The target is a zinc-ribbon domain-containing protein: MSYRPIISNVEEASNNEKDGLYEFIFYLADGTECRTFYNRYPEWKMTNITRLQKTPCPVCRKDFICRCMESFRDNLQQQVIDNEWLEKAIVK

The starting antibody Fv, with heavy (H:) and light (L:) chains each numbered sequentially: VH: EVQLQQSGAELVRPGASVKLSCTASGFDITSYVMHWVKQRPEQGLEWIGRIYPGSGDTEYDPSFQGKATITADTSSNTAYLELSSLTSEDTAVYYCTRMNDSTAFSLDYWGQGTSVTVSS VL: DIQMTQSPASLSASVGETVTITCRASGNIGNYLAWYQQKQGKSPQLLVYNVAFLADGVPSRFSGSGSGTQYSLKINSLQPEDFGSYYCQHDDSDFRLTFGGGTKLEVK

Co-folded model of the target and the binder:
């Protein structure tokens, strides 16, 4: 079975509102944490994703830097759209 | 504070070998990818290779295969670059640098560089 | 293997001008691109990551853009401290790096 990420929460990490550049922390149900990079305009578009090194990678099992989460960009973006995660994270 | 402190300048003869060091403080190198970069006088940046210090896994640019050997000592938080069979083409400044996932896999901290001069 | 062609190789400009440096990849690099500034006699420093995100402390007169195979660094209202060399850099899935050939930005 391939890995299936599930977003449990999203927090805004930083923004540059003037240029529409945002960074979020995605908390996944299995405890994985990812940093995501977004362009807001003309529409929200994820431009990169990295796994934070607080837990081993759920795919390659390494506890250091890797790019495995890039394979799930589209899946995670669909969850963001379906659950309005970015809107919720921005509104405090 | 994050720092990468590199070893001092080297004056060496052709055919010799040299081993350069890069000691990290303020972070654990086993959590990052460490890169080495060459810059000849008045020239651009050339990637030499990288190491995952936690596993010891390395990759090299093909032009440095057989020339460069990258190692790490996790107990001293130090990465090493060894250059063998030195020629005048190896005269350059050598930088170590850290790749960080929080900056989208960019090189966010650089050592001060080590000058290597190969002279007859 | 991806090759990065950076242009121009050198550029003379006056304080207050707006300049643009370009980096062209031999294939699609999927936004895995950063820019570095190297002042004379100093180590390179991270300037822009993930195409457009400014590193901490970088002034807003710097901006990065691009996608696919073509990327640009723009400096609005050039300041005296901006002179030096600029490099683009791509990384692949094995974290192999490729640097552009560099652009030397000189005063005049």

All structures and outcomes here are computed predictions, untested by experiment.

What does H:F105Y do in CDR-H3?

Predicted binding is improved, and this design becomes the running best. The tyrosine keeps the phenylalanine's packing against target Thr50, Ile65 and Arg67 and adds a hydrogen bond to the backbone of target Cys66. The hydroxyl probably helps by finding a partner without displacing the ring.

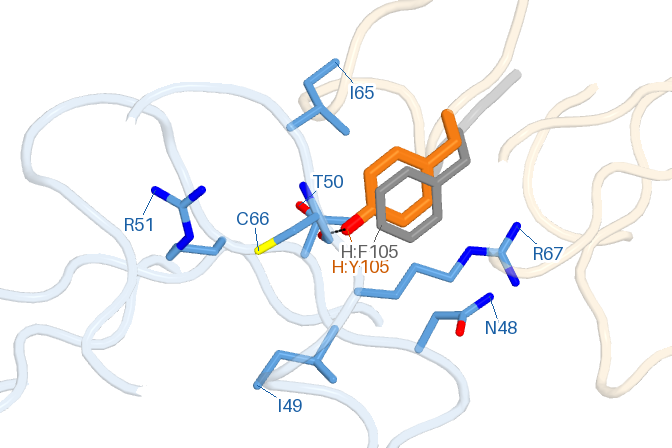
H:F105Y near Thr50, Ile65, Cys66 and Arg67, with the old side chain gray, the new one orange and target residues blue. Dashes in these pictures mark polar contacts in a single prediction; the description keeps to bonds found in a majority of the models.

What if H:Y52F in CDR-H2 is combined with H:Y105H?

Predicted affinity is higher, so both substitutions carry forward. H:Phe52 rests against target Phe64 just as the tyrosine does. H:His105 retains target Thr50 and Ile65 but gives up Arg67 and the Cys66 hydrogen bond. These contacts do not explain the gain, and neither substitution can be credited alone.

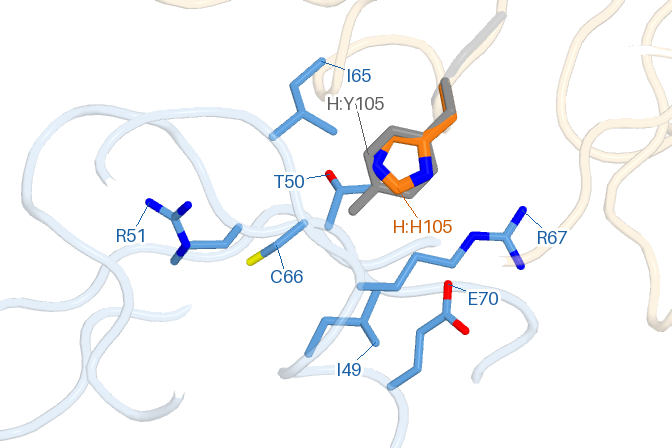
H:Y105H beside target Thr50, Ile65, Cys66 and Arg67.

How does H:Y32T fare in CDR-H1?

Predicted binding is essentially unchanged, and the running best stays. The tyrosine only grazes target Ile65, and the threonine only grazes Gln53 and Ile65, although H:Met99 now reaches Ile65. Such a peripheral side chain probably contributes little.

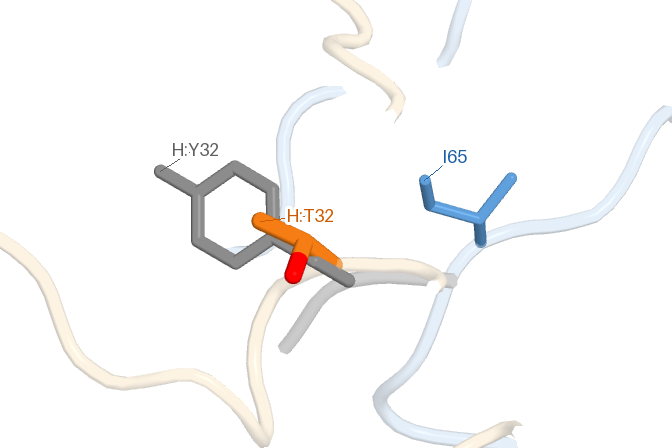
H:Y32T beside target Ile65.

What comes of pairing H:D101Y in CDR-H3 with L:F95D in CDR-L3?

The pair is predicted to destabilize the complex greatly and is dropped. H:Tyr101 lies against target Thr50, Ile65 and Arg67 but lacks the aspartate's hydrogen bonds to Thr50 and Gln53. L:Asp95 trades a ring's contacts with target Ile65, Cys66 and Arg67 for a salt bridge to Arg67. The binder shifts position, suggesting that the new side chains fit the original arrangement poorly.

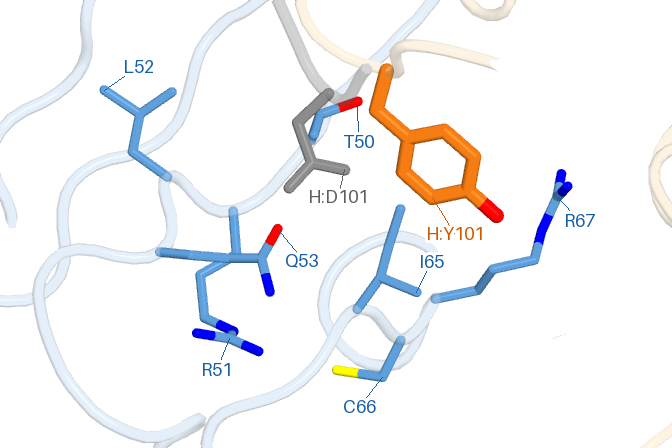
H:D101Y among target Thr50, Gln53, Ile65 and Arg67.

And H:F52L together with L:Y32V in CDR-L1?

Predicted binding is reduced, so neither is kept. H:Leu52 loses the ring's contact with target Phe64 and merely brushes Ile65. L:Val32 has no lasting contact, whereas the tyrosine leans on target Arg67 and hydrogen-bonds to Glu70. The smaller side chains may lack the reach of the rings.

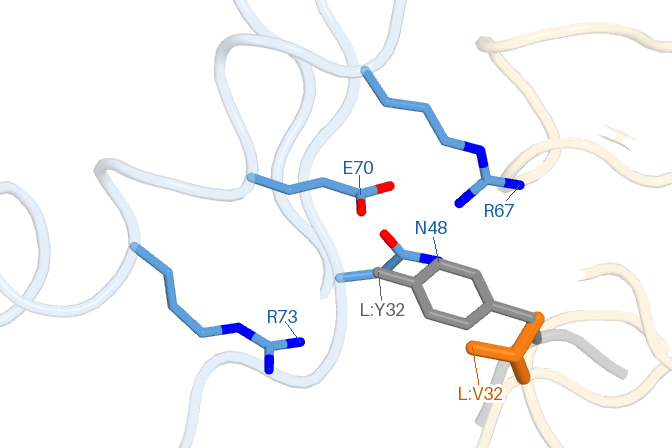
L:Y32V near target Arg67 and Glu70.

What happens with H:V33L in CDR-H1 and H:A104W in CDR-H3?

Predicted affinity is much lower, and the running best stands. H:Leu33 meets target Ile65 as the valine does, while H:Trp104 extends the alanine's contact with target Phe37 to Asn48 and Thr50. However, hydrogen bonds from H:Asp101 to target Thr50 and from L:Asn50 to target Thr47 disappear. The added bulk may push neighbors out of place.

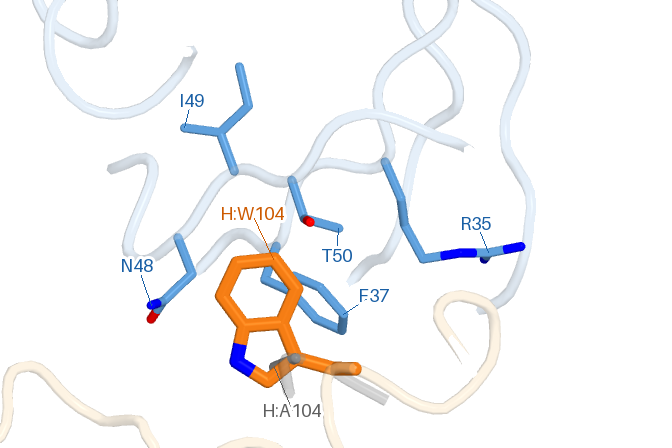
H:A104W beside target Phe37, Asn48 and Thr50.

How do H:D101T and H:H105Y work together?

They are predicted to stabilize the complex, and both join the running best. H:Thr101 keeps the hydrogen bonds to target Thr50 and Gln53 and exchanges packing against Arg51 for a bond to its backbone. H:Tyr105 recovers target Arg67 and the Cys66 bond. The added hydrogen bonds plausibly help, though this round cannot separate their effects.

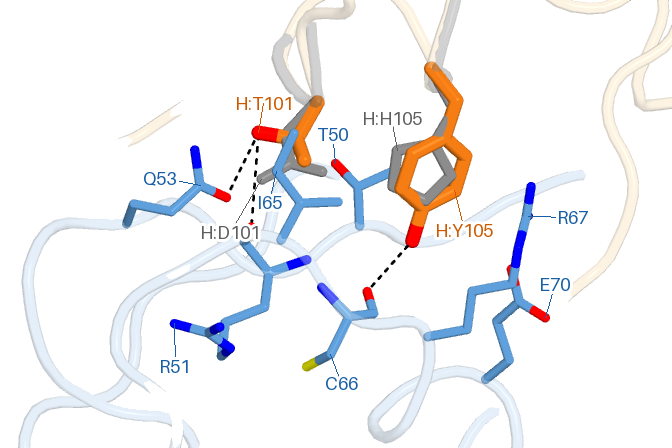
H:D101T and H:H105Y with target Thr50, Arg51, Gln53, Cys66 and Arg67.

What about H:T101Q alone?

It is expected to hurt substantially, so threonine stays. Glutamine keeps the bonds to target Thr50 and Arg51 and reaches the Cys66 backbone, but no longer hydrogen-bonds to Gln53. L:Asn50 also loses its hold on target Asn48. The longer side chain may disturb the fit beyond its immediate surroundings.

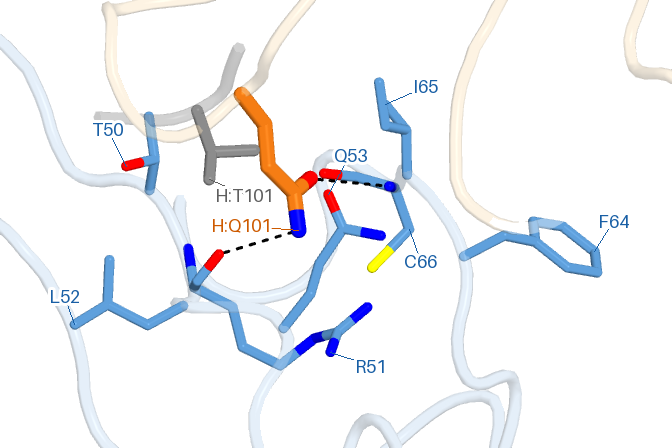
H:T101Q among target Thr50, Arg51, Gln53 and Cys66.

What follows from L:Y32F with the framework substitution L:Y49L?

Predicted affinity is about the same, and the pair is not adopted. L:Phe32 still touches target Glu70 but loses the hydrogen bond to it and the Arg67 contact. L:Leu49 keeps target Phe37 while losing both packing and a hydrogen bond with Glu23. These bonds may bring little net benefit, perhaps because water can replace them.

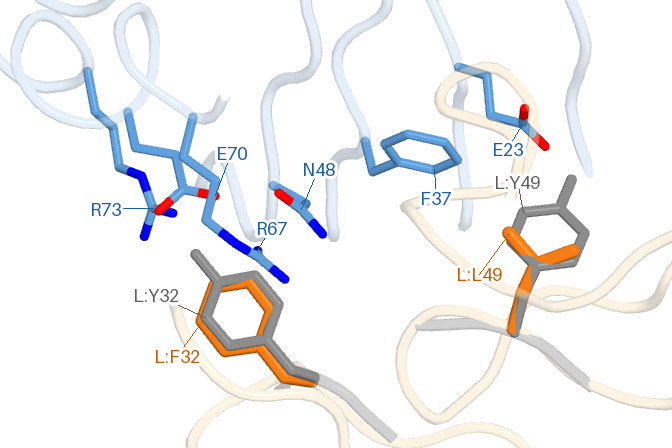
L:Y32F and L:Y49L with target Glu23, Phe37, Arg67 and Glu70.

How does the design respond to H:Y32F and H:Y105I?

Predicted binding is sharply reduced, and both are discarded. H:Phe32 loses an already marginal contact. H:Ile105 touches only target Ile65, giving up Thr50, Arg67 and the Cys66 bond, and the backbone bonds from H:Ser31 and H:Thr101 to the target also vanish. A short, branched side chain probably cannot span the surface that H:Tyr105 covers.

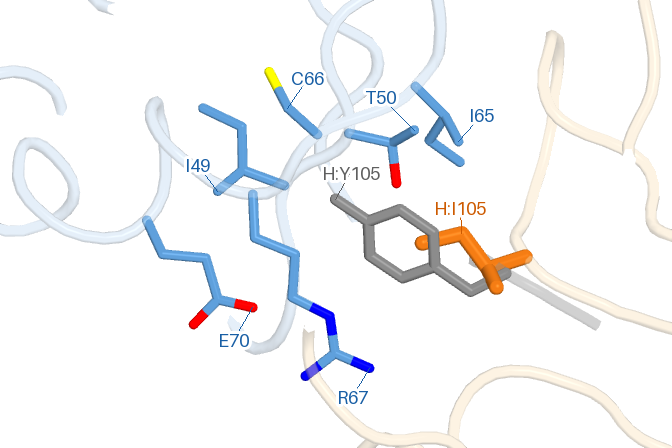
H:Y105I near target Thr50, Ile65, Cys66 and Arg67.

What does H:Y105W do alongside L:F53I in CDR-L2?

Together they are expected to hurt severely and are not retained. No reliable binding arrangement emerges, so the new contacts are unknown. In the running best, H:Tyr105 bonds to target Cys66, and L:Phe53 covers target Leu21, Tyr22, Glu23 and Phe37. Disrupting either patch could be responsible.

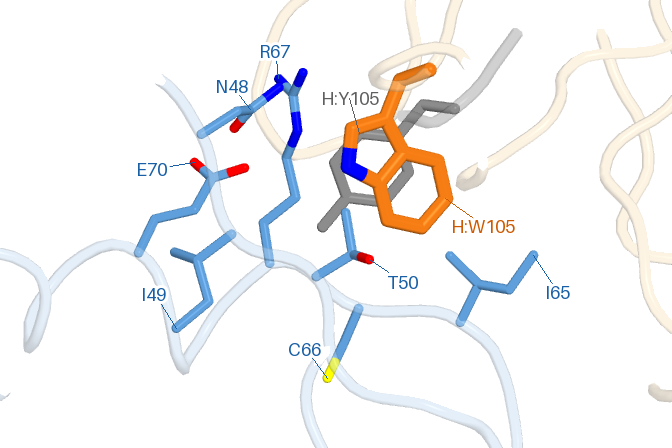
H:Y105W with target Thr50, Ile65, Cys66 and Arg67.

What if H:Y105D accompanies L:D91N in CDR-L3?

Predicted affinity is lower, leaving the running best in place. H:Asp105 forms a salt bridge with target Arg67, while L:Asn91 makes a hydrogen bond to it in place of a salt bridge. The charge pairing simply moves, and probably does not repay the loss of the tyrosine's packing and Cys66 bond.

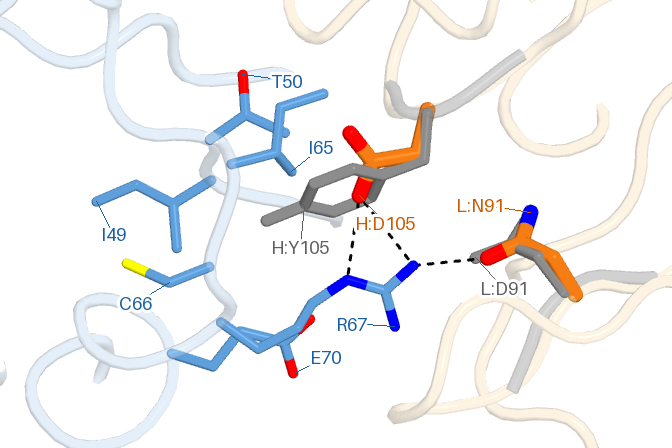
H:Y105D and L:D91N near target Ile65, Cys66 and Arg67.

Where do H:T101D and L:F53Y lead?

Predicted binding is greatly reduced, so neither carries forward. H:Asp101 loses the threonine's bond to the target Arg51 backbone. L:Tyr53 keeps most of the phenylalanine's packing and adds bonds to the backbones of target Tyr22 and Tyr38, while H:Ser102 loses its bond to target Arg35. These mixed changes do not explain so large a drop.

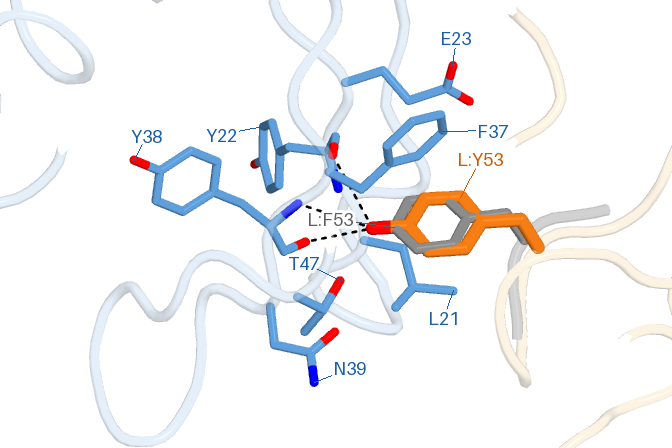
L:F53Y among target Leu21, Tyr22, Glu23, Phe37 and Tyr38.

What is the effect of L:Y32R by itself?

It is predicted to destabilize the complex strongly, and tyrosine remains. Arginine replaces the ring's packing and hydrogen bond with a salt bridge to target Glu70, but sits close to target Arg67 and Arg73. Repulsion from these positive neighbors, together with the lost packing, probably outweighs the attraction.

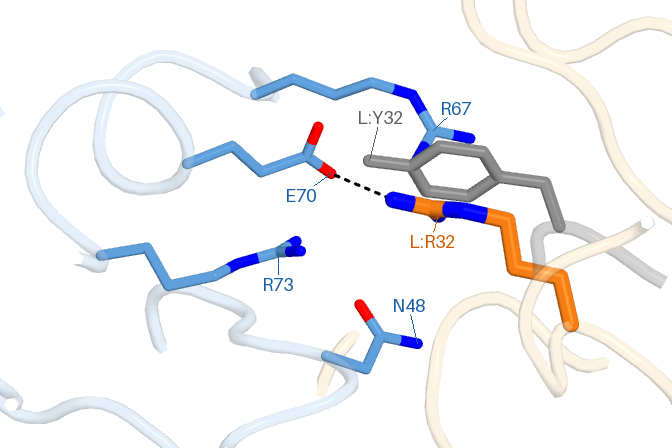
L:Y32R beside target Arg67, Glu70 and Arg73.

How do L:S93A and L:F95L fare in CDR-L3?

Predicted affinity is far lower, and the pair is set aside. L:Ala93, like the serine, hardly meets target Arg67. L:Leu95 keeps Arg67 but loses the ring's contacts with target Ile65 and Cys66, and the H:Ser102 bond to target Arg35 disappears. Lost packing is a plausible cause, though neither substitution is tested alone.

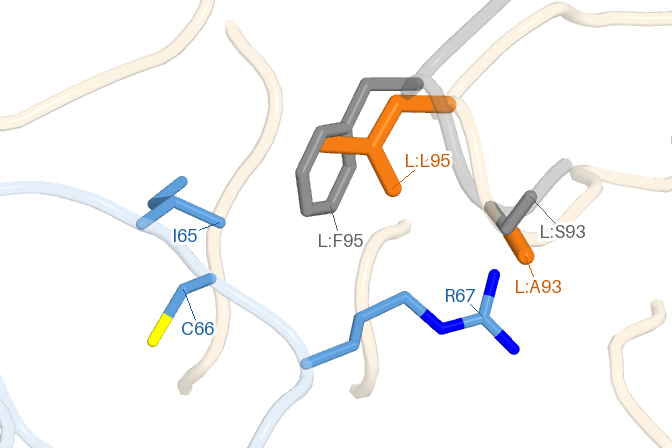
L:F95L and L:S93A near target Ile65, Cys66 and Arg67.

What happens when H:A104W and H:Y105W sit side by side?

Predicted binding is heavily reduced, and the running best holds. The binder cannot be placed with confidence, so no new contacts can be described. Two tryptophans may be too bulky for the space where alanine meets target Phe37 and tyrosine meets Thr50, Ile65 and Arg67.

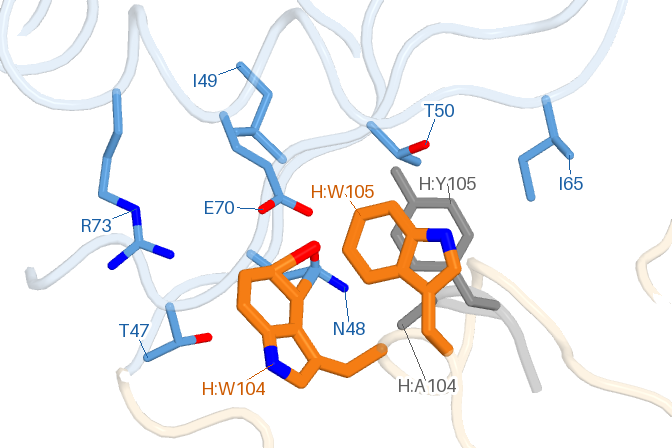
H:A104W and H:Y105W with target Asn48, Thr50 and Ile65.

What comes of H:S31I in CDR-H1 together with L:S93R?

The pair is expected to help and enters the running best. H:Ile31 preserves the serine's backbone bond to target Gln53 and adds packing against Gln53, Asp63 and Phe64. Where L:Ser93 only skims target Arg67, L:Arg93 lies against it, makes a backbone hydrogen bond to it and forms a salt bridge with Glu70, although L:Tyr32 loses its Arg67 contact. Either substitution, or both, may help by engaging lightly used surface.

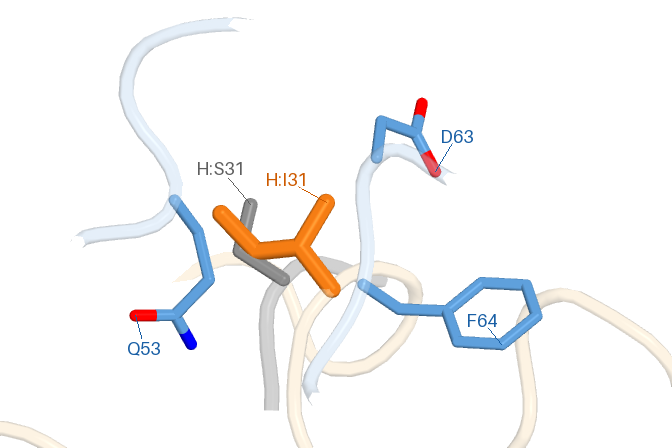
H:S31I beside target Gln53, Asp63 and Phe64.

Which design is best overall?

It carries H:S31I, H:Y52F, H:D101T, H:F105Y and L:S93R. Its predicted binding is much improved over the start, and its interface is modelled with confidence.

Its sequence is: VH: EVQLQQSGAELVRPGASVKLSCTASGFDITIYVMHWVKQRPEQGLEWIGRIFPGSGDTEYDPSFQGKATITADTSSNTAYLELSSLTSEDTAVYYCTRMNTSTAYSLDYWGQGTSVTVSS VL: DIQMTQSPASLSASVGETVTITCRASGNIGNYLAWYQQKQGKSPQLLVYNVAFLADGVPSRFSGSGSGTQYSLKINSLQPEDFGSYYCQHDDRDFRLTFGGGTKLEVK

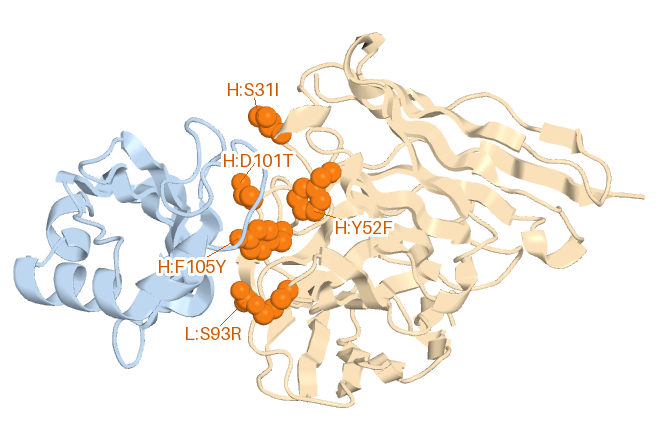
The final complex, with the target pale blue, the binder pale orange and side chains that differ from the start as orange spheres.

What does this target want from a binder?

The predictions favor aromatic rings around target Phe64 through Arg67: H:Phe52, L:Phe95 and H:Tyr105, whose hydroxyl reaches the Cys66 backbone. They favor a compact polar residue, H:Thr101, beside target Thr50 and Gln53, and small H:Ala104 with aromatic L:Phe53 at target Phe37. L:Asp91 pairs with target Arg67, a ring at L:32 and L:Arg93 meet Glu70, and H:Ile31 adds hydrophobic packing near Phe64. Many of these preferences rest on paired substitutions, so individual contributions remain uncertain.

The predictions argue against tryptophan at H:104 or H:105, long side chains at H:101, and aliphatic or acidic replacements for the central rings. They also favor placing charge with care: arginine reaches target Glu70 from either L:93 or L:32, but is best avoided at L:32, where its charge lies close to Arg67 and Arg73.